The surface that the binder covers is mostly helical and rich in tyrosine, leucine and other greasy side chains, with a few polar and charged groups among them and some exposed backbone on the connecting loops. It belongs to an ArnR1-like winged helix-turn-helix domain-containing protein from Lentisphaera, and the binder is a nanobody, which reaches it through three variable loops (CDR1, CDR2 and CDR3) and some framework residues. Every structure and every outcome described here is a model's prediction; none has been measured at the bench.

Target sequence: MNDELYRQQIEGLDYQHFLVLYWTMVAEDKREGYNITNVFDDLKLSGVTRTKQSAVSYVETLKYLQFIELREQRNRKSLYLTEHGAKALMRLGEKFDILKSNYLETVK
Starting nanobody, the first current lead: EVQLVESGGGLVQAGGSLRLSCVASGITASTDFMAWYRQPPGNERDWVATILGGVTKYADSVKGRFTVSRDNAKNTLYLQMNSLEPEDTATYYCWDILLKIWGQGTLVTVSS

The two are predicted to dock like this:
Amino acid sequence: MNDELYRQQIEGLDYQHFLVLYWTMVAEDKREGYNITNVFDDLKLSGVTRTKQSAVSYVETLKYLQFIELREQRNRKSLYLTEHGAKALMRLGEKFDILKSNYLETVK
Amino acid sequence: EVQLVESGGGLVQAGGSLRLSCVASGITASTDFMAWYRQPPGNERDWVATILGGVTKYADSVKGRFTVSRDNAKNTLYLQMNSLEPEDTATYYCWDILLKIWGQGTLVTVSS
Repeated sequence: MNDELYRQQIEGLDYQHFLVLYWTMVAEDKREGYNITNVFDDLKLSGVTRTKQSAVSYVETLKYLQFIELREQRNRKSLYLTEHGAKALMRLGEKFDILKSNYLETVK
Repeated sequence: EVQLVESGGGLVQAGGSLRLSCVASGITASTDFMAWYRQPPGNERDWVATILGGVTKYADSVKGRFTVSRDNAKNTLYLQMNSLEPEDTATYYCWDILLKIWGQGTLVTVSS
């Protein structure tokens, strides 16, 4: 993988994408399903967006970059982190200085 | 365990100001990703403001009157409320976006 291209992909992402990756990781750790409706509800409750279209857009961006994948479970598609997505989450945590906080440890 | 405790509510005359505080306590507390909500008497909770690291967003009804700030050394989120109106009467809650936890709320009453 071209390190410069990958770095540019991460720099193009923002807090919305970090939140989606983070919540996907938390759901996987709890062995719970996490779907697009959950993403929209969480983003709306957080004041990040009021439209489902924006939530879909953030998910599609992450899927296109292969940071998440959708797996069907009981006729619903749930989000899962890829190996690249897990690395992206860590790098975004560094970008936003979140890895120095204990939030990531608390959720685990 | 993280807990959120709001304070600073009270009775204030219309046109007045109040500053609310939300203290995040616990081993891993942080105020990097937080929101303020309010619940008017007999109504649902309404979004007021959000802070995402260095970026702040406000509901249209409070833009220009309310300001979010934080003191990371004290793990405290603030809501400065100016030019208060009777319609701002509500219980105000803070919300931790990452942990998805609510504080207990603090009551603000704005009289005519």

Binder residues are numbered sequentially along the chain, not by an antibody scheme. In the starting model, CDR3 supplies much of the greasy contact: Ile97 reaches target Leu19 and Trp23, Leu98 reaches Tyr22 and Tyr103, and Lys100 forms a salt bridge with Asp42. Phe33 in CDR1 sits against target Tyr15, Phe18, Leu19 and Ile98, while CDR2 meets Tyr15 and Val48.

The first mutant combines Leu98Asp and Leu99Asn, neighbours in CDR3. This binder is predicted to engage the target far less tightly than the current lead does. Leu98 packs against target Tyr22 and Tyr103, and Leu99 also lies on Tyr103; the model cannot place either replacement reliably. A likely reason is that a charged and a polar side chain suit this aromatic patch poorly. The starting design stays in the lead.

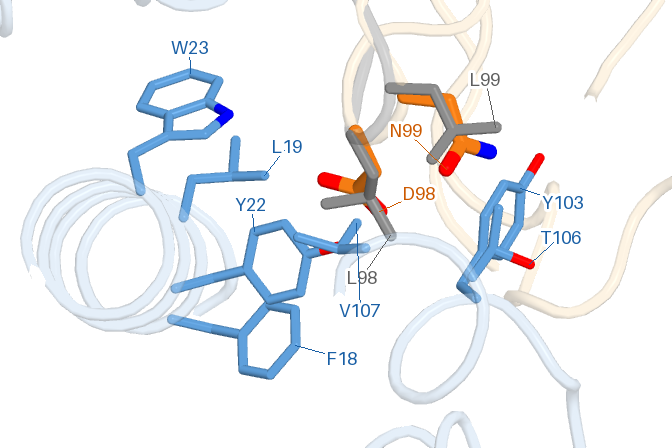
Close-up of Leu98Asp and Leu99Asn, with the old side chains in gray, the new ones in orange and target residues including Tyr22, Trp23 and Tyr103 in blue. Only one of the repeated predictions is pictured each time, with dashes for its possible hydrogen bonds; only those that persist from model to model count as bonds in the text.

The next mutant carries Thr28Arg in CDR1 and Asp96Leu in CDR3. Together they render the binder neither clearly more nor clearly less sticky toward the target, in the model's estimate. Thr28 only grazes target Asn102, and Arg28 only grazes Ser101. Asp96 hydrogen-bonds to target Tyr103, whereas Leu96 packs against that same tyrosine. Perhaps the new greasy contact makes up for the lost polar one. The lead is unchanged.

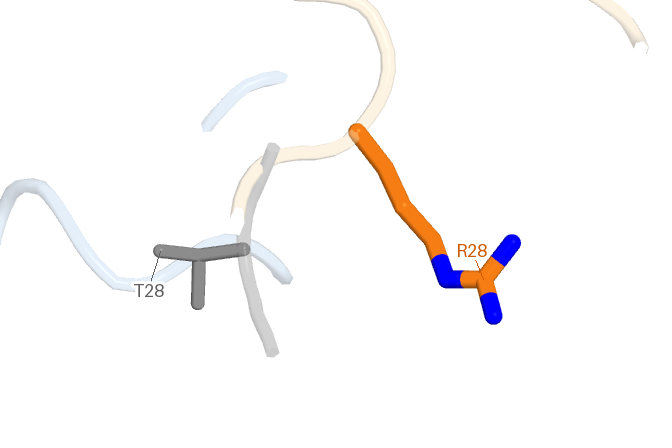
Close-up of Thr28Arg, with the old binder laid onto the new pose and no target residue close enough to be drawn.

Thr28Gly in CDR1 is now paired with Leu52Ile in CDR2. Swapped into the current lead, the pair is not predicted to alter binding appreciably. Gly28 still makes only glancing contact, with target Ser101 and Asn102. Leu52 packs on target Tyr15 and Val48 and hydrogen-bonds to Tyr15 through its own backbone; Ile52 keeps only the packing on Tyr15, and nearby Val55 loses its touch on that residue. The contacts alone would suggest some cost, so they do not explain the level result. The starting design remains the lead.

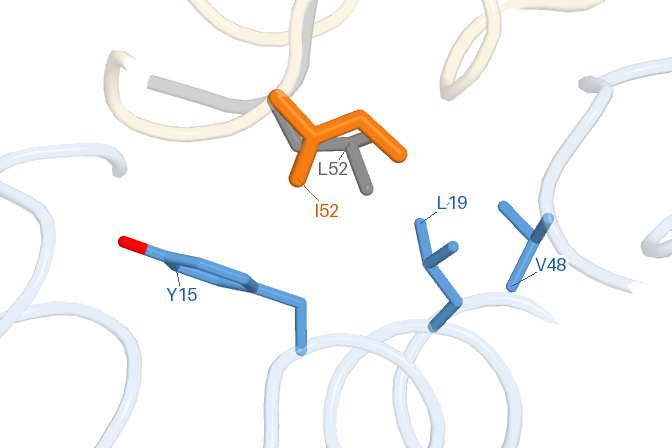
Close-up of Leu52Ile beside target residues Tyr15, Leu19 and Val48.

Another mutant brings together Phe33Val in CDR1 and Lys100Leu in CDR3. It is predicted to engage the target far less strongly than the current lead does. Phe33 spans target Tyr15, Phe18, Leu19 and Ile98, and Lys100 packs on Trp23 while pairing with Asp42. Neither new side chain has a trustworthy position in the model. Valine is smaller than phenylalanine and leucine has no charge to offer Asp42, so either loss could plausibly contribute. The pair does not separate them, and neither is carried forward.

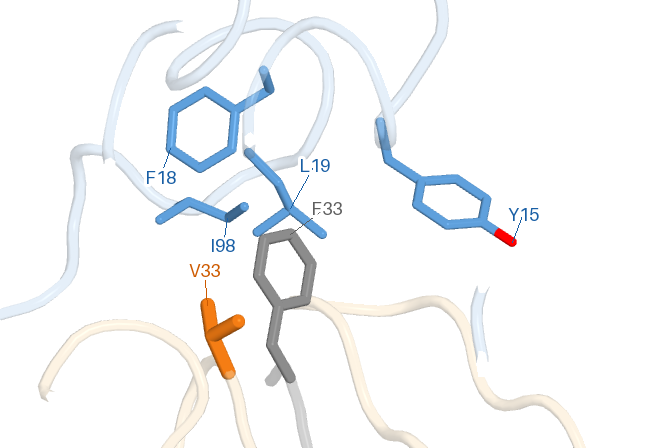
Close-up of Phe33Val beside target residues Tyr15, Phe18, Leu19 and Ile98.

Thr28Ser in CDR1 comes next, together with Thr50Leu in CDR2. Should the binder carry both, its affinity for the target is expected to fall. Thr28 has little contact to lose, but the side chain of Thr50 hydrogen-bonds to the backbone of target Ser46. Leucine cannot form that bond, which probably matters here, although the mutant's pose is too uncertain to show what replaces it. The lead stands.

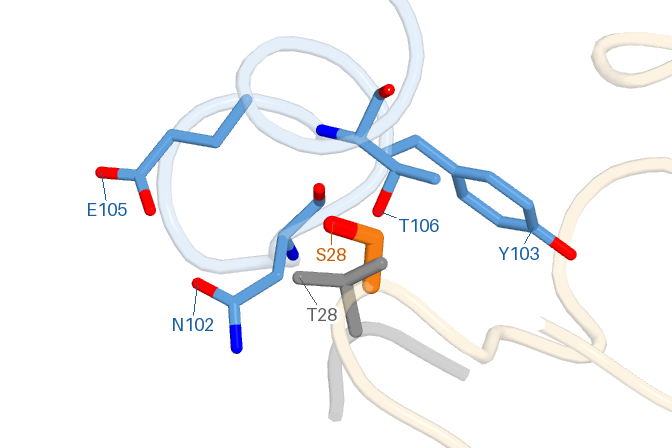
Close-up of Thr28Ser, laid onto the earlier design's pose, near target residues Asn102, Tyr103, Glu105 and Thr106.

Thr28Phe in CDR1 is then combined with Leu98Asp in CDR3. The resulting binder is predicted to engage the target less tightly than the current lead does. Position 28 again starts from a marginal contact with Asn102, while Leu98 starts on Tyr22 and Tyr103. The model settles on no dependable arrangement for either new residue. Placing a negative charge among aromatic rings is the likelier problem, though the bulky Phe28 cannot be cleared. Neither substitution is kept.

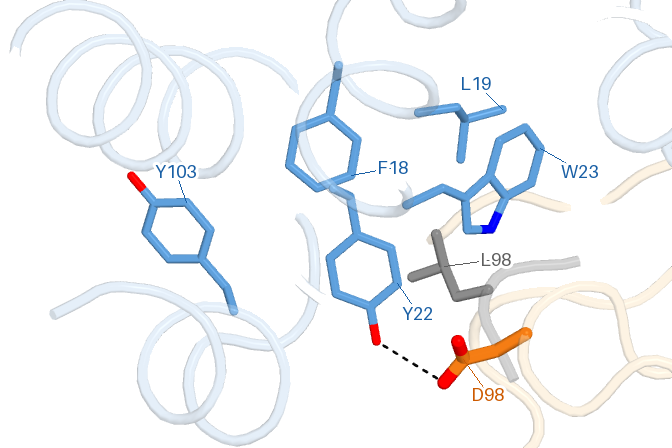
Close-up of Leu98Asp beside target residues Phe18, Leu19, Tyr22, Trp23 and Tyr103.

The following mutant has Ala29Leu in CDR1 and Lys57Tyr in CDR2. The two substitutions render the binder stickier toward the target, according to the prediction. Ala29 has no steady contact, and Leu29 merely brushes target Ser101 and Tyr103. Lys57 gives up a side-chain hydrogen bond to the backbone of Val48, and Tyr57 finds no steady partner. Nearby, Ile27 now packs on Asn102 and Tyr103, and Leu98 on Ile98, while Val55 loses Tyr15. These shifts do not clearly account for the gain. Both substitutions are carried forward in a new current lead.

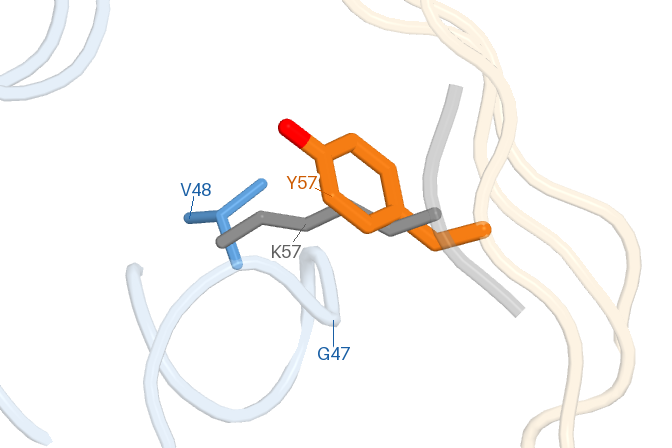
Close-up of Lys57Tyr beside target residues Gly47 and Val48.

Onto that lead go Asp32Tyr in CDR1 and Ile97Met in CDR3. Swapped in together, they are predicted to boost binding to the target. Neither Asp32 nor Tyr32 makes steady contact in these models. Met97 keeps the packing on Leu19 and Ser46 and the backbone hydrogen bond to Trp23, but loses its packing on that tryptophan. Tyr57 and Thr50 now reach Val48, while Leu98 and Lys100 each give up contacts. With gains and losses so mixed, the contacts leave the improvement unexplained. Both substitutions join the current lead.

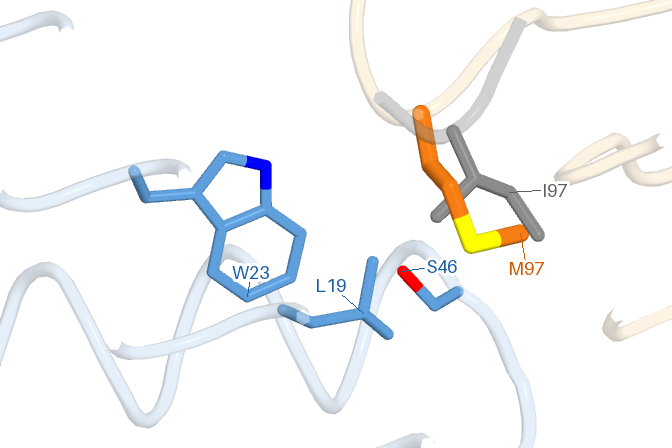
Close-up of Ile97Met beside target residues Leu19, Trp23 and Ser46.

Ile27Val in CDR1 and Asp96Thr in CDR3 form the next pair. This mutant is predicted to engage the target far less strongly than the current lead does. Ile27 packs on target Asn102 and Tyr103, and Asp96 both hydrogen-bonds to and packs on Tyr103. The replacements have no reliable placement. Valine's smaller side chain may fill the space near Tyr103 less well, but threonine's share of the loss is unknown. The lead does not change.

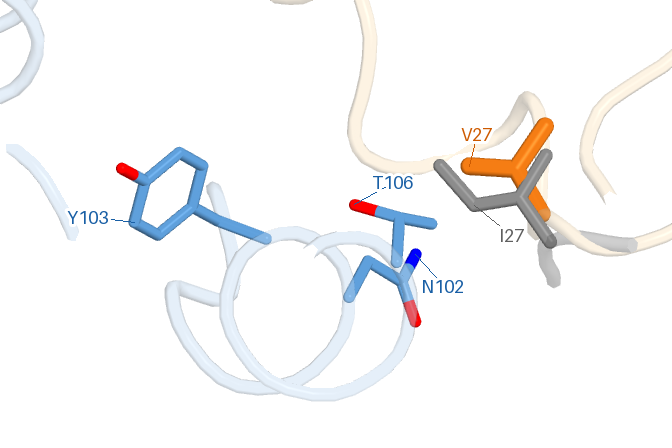
Close-up of Ile27Val beside target residues Asn102, Tyr103 and Thr106.

Thr31Leu in CDR1 is tested with Leu52Phe in CDR2. Should the binder carry them, its affinity for the target is expected to hold about steady. Leu31 gives up Thr31's packing on Ile98 and its backbone hydrogen bond to Ser101. Phe52, by contrast, spreads from Tyr15 and Val48 onto Gln16, Leu19 and Ser46 as well. The larger ring's added contact may offset what is lost at position 31. Neither substitution enters the lead.

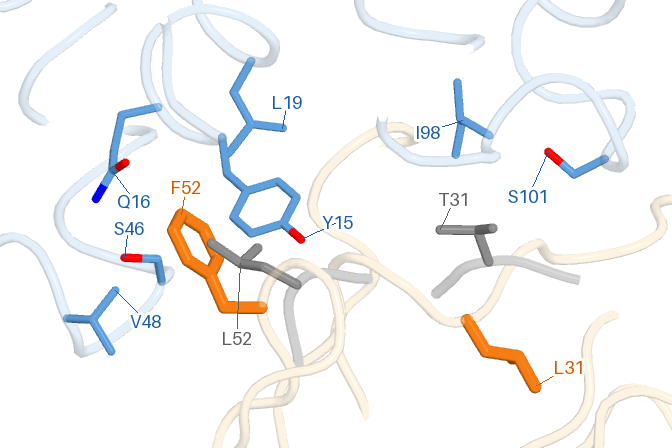
Close-up of Leu52Phe and Thr31Leu beside target residues including Tyr15, Leu19, Val48, Ile98 and Ser101.

Ser30Asn in CDR1 and Gly54Asp in CDR2 follow. The binder bearing both is predicted to engage the target far more tightly than the current lead does. Ser30 bonds to target Ser101 through both side chain and backbone. Asn30 instead uses its side chain to hydrogen-bond to the backbone of Phe96, and its backbone to bond to Tyr103, on which it also packs. Gly54 barely meets Tyr15, whereas Asp54 hydrogen-bonds to it. Phe33 also gains Phe96. The new polar contacts plausibly help, but the trial does not divide the credit. Both substitutions enter the new current lead.

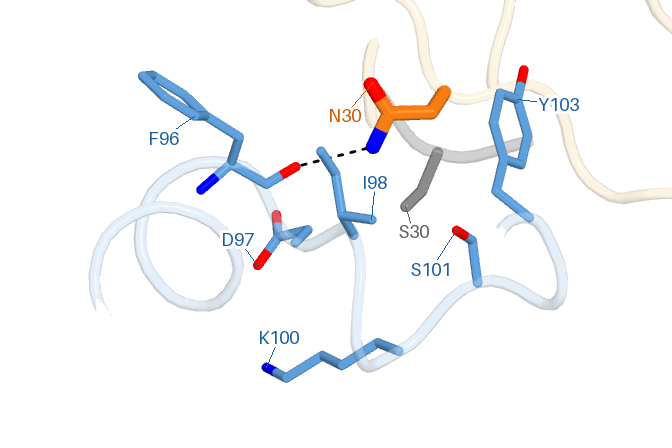
Close-up of Ser30Asn beside target residues including Phe96, Asp97, Ser101 and Tyr103.

Tyr32Asp in CDR1 now accompanies Leu52Phe in CDR2. Together they render the binder far less sticky toward the target in the model. In the current lead, Tyr32 packs on target Phe96; Asp32 scarcely reaches it. Phe52 still widens its contact, adding Leu19 and Val48 to Tyr15 and Gln16. Losing an aromatic partner for Phe96 is the likelier cause, since Leu52Phe came through level in its earlier pairing. Asn30 also loses its bond to the backbone of Phe96. The lead holds.

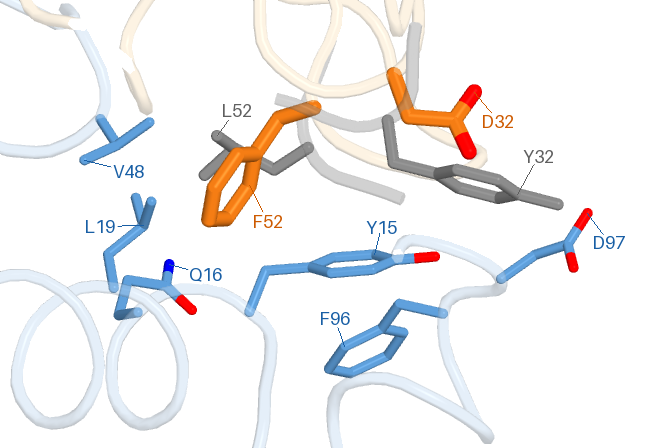
Close-up of Leu52Phe and Tyr32Asp beside target residues including Tyr15, Leu19, Val48 and Phe96.

The next mutant joins Tyr32Leu in CDR1 to Leu98Asp in CDR3. Swapped into the current lead, they are predicted to impair binding severely. Tyr32 starts against Phe96, and Leu98 against Tyr22, Ile98 and Tyr103. No dependable pose emerges for the replacements. Aspartate's charge again looks ill-suited to greasy surroundings, while the effect of leucine at position 32 cannot be read separately. Both are left out.

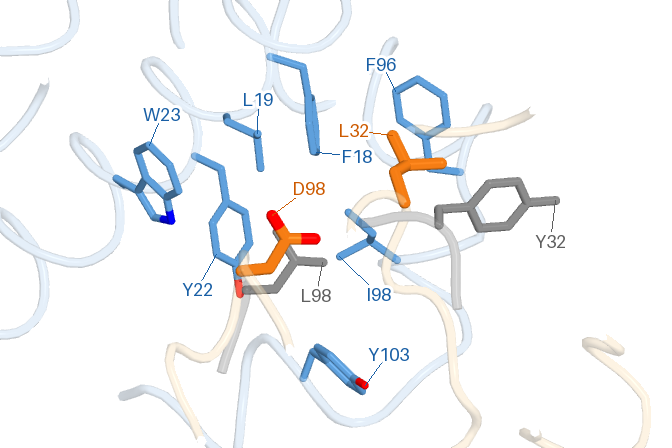
Close-up of Leu98Asp and Tyr32Leu, laid onto the earlier design's pose, near target residues including Tyr22, Phe96, Ile98 and Tyr103.

Leu52Ser in CDR2 is paired with Lys100Asn in CDR3. This mutant is predicted to engage the target far less strongly than the current lead does. Leu52 packs on Tyr15 and Gln16, and Lys100 combines packing on Trp23 with the salt bridge to Asp42. The new residues cannot be placed with confidence. Serine offers less greasy surface and asparagine no positive charge, so both changes are plausible contributors. The current lead is retained.

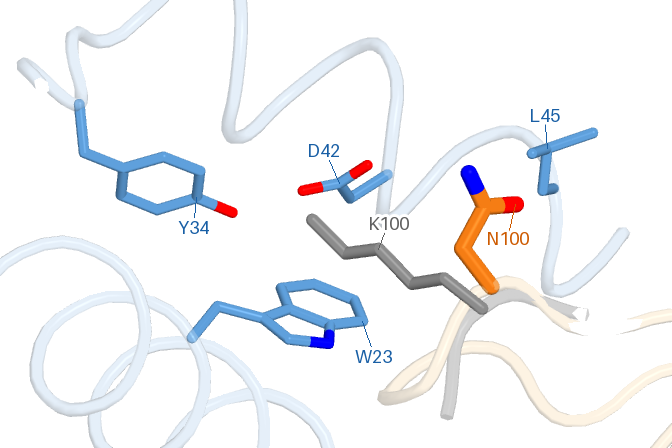
Close-up of Lys100Asn, laid onto the earlier design's pose, near target residues Trp23, Tyr34, Asp42 and Leu45.

Trp95Ile and Leu99Trp both fall in CDR3. Should the binder carry this pair, its affinity for the target is expected to fall sharply. Trp95 packs on target Leu45, but Ile95 makes no steady contact. Trp99 stays on Tyr103 while losing Thr106, and Ile27 and Met97 each lose a contact elsewhere. The smaller isoleucine probably cannot cover Leu45 as tryptophan does, though Trp99 may also disturb the fit. Neither is adopted.

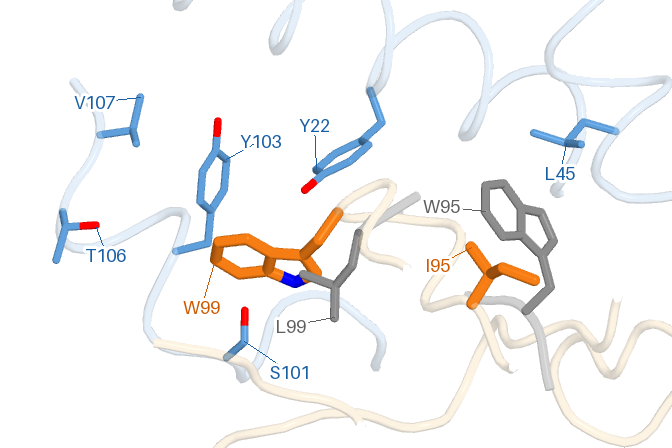
Close-up of Leu99Trp and Trp95Ile beside target residues including Leu45, Tyr103 and Thr106.

Leu29Glu in CDR1 comes with Lys100Ile in CDR3. The binder bearing them is predicted to engage the target far less tightly than the current lead does. Glu29 packs on Ser101, where Leu29 only skims Tyr103. Ile100 loses both Trp23 and Asp42 and barely meets Val26. The missing salt bridge is a reasonable suspect, but Asn30 also drops its hydrogen bonds to Phe96 and Tyr103, so position 29 may matter too. The lead is unchanged.

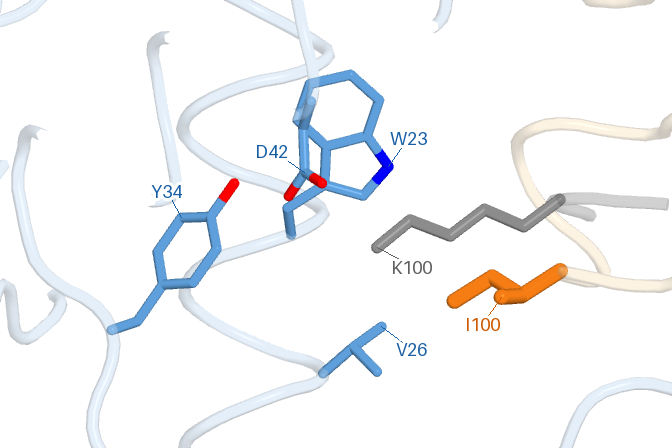
Close-up of Lys100Ile beside target residues Trp23, Val26, Tyr34 and Asp42.

Tyr32Glu in CDR1 is combined with Asp54Gly in CDR2, which restores the starting residue at position 54. The pair renders the binder less sticky toward the target, by the model's reckoning. Glu32 barely touches Phe96, where Tyr32 packs, and Gly54 has no side chain with which to keep the hydrogen bond to Tyr15. Either loss may contribute. Gly53 gains a backbone bond to Tyr15, but Trp47 loses contacts with Ser46 and Val48. Neither substitution is carried forward.

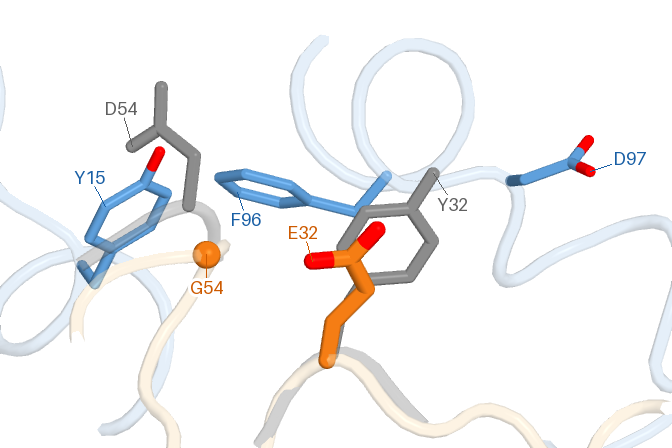
Close-up of Tyr32Glu and Asp54Gly beside target residues Tyr15, Phe96 and Asp97.

The overall best is therefore the lead formed by Ser30Asn and Gly54Asp, on top of Ala29Leu, Lys57Tyr, Asp32Tyr and Ile97Met. It is predicted to bind far better than the starting design.

Final nanobody: EVQLVESGGGLVQAGGSLRLSCVASGITLNTYFMAWYRQPPGNERDWVATILGDVTYYADSVKGRFTVSRDNAKNTLYLQMNSLEPEDTATYYCWDMLLKIWGQGTLVTVSS

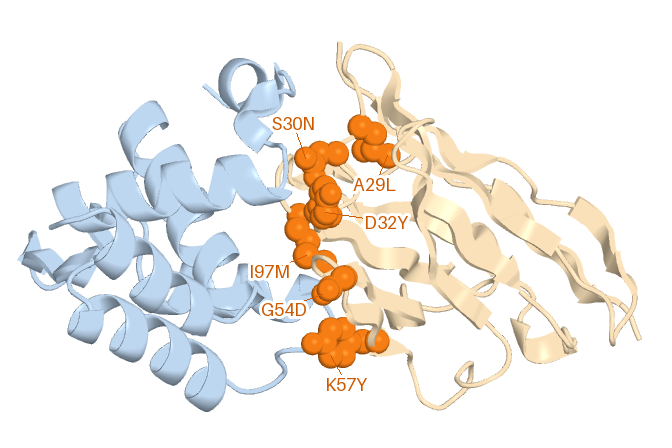
The whole final complex, with the target in pale blue, the binder in pale orange and the side chains that differ from the start shown as orange spheres.

What this target wants, as far as the predictions go, is a greasy and aromatic core with polar contacts placed around it. At position 98 they favor leucine against Tyr22, Ile98 and Tyr103: aspartate accompanies a loss in all three of its pairings. Phe33 and Trp95 appear to need their bulk, although each was tested only once, alongside another change. Position 52 is more forgiving, with isoleucine and phenylalanine both holding level in one pairing, while serine appears only in a much weaker mutant.

At position 100, the predictions favor lysine, which can pack on Trp23 and pair with Asp42; leucine, asparagine and isoleucine all coincide with large losses, though never alone. Tyrosine looks best at position 32, against Phe96, and the acidic replacements there are best avoided. Thr50, Asn30 and Asp54 offer useful hydrogen bonds to Ser46, Phe96 and Tyr15, but their separate worth is unproven. Asp96 is less clear-cut, since leucine holds level in one pair and threonine belongs to a much weaker one. Position 28 has little contact and tolerates arginine or glycine, so it seems a poor place to seek large gains. The benefits of Leu29, Tyr57 and Met97 remain tied to their partners and are not explained by contacts, so they are better treated as features of this design than as general rules.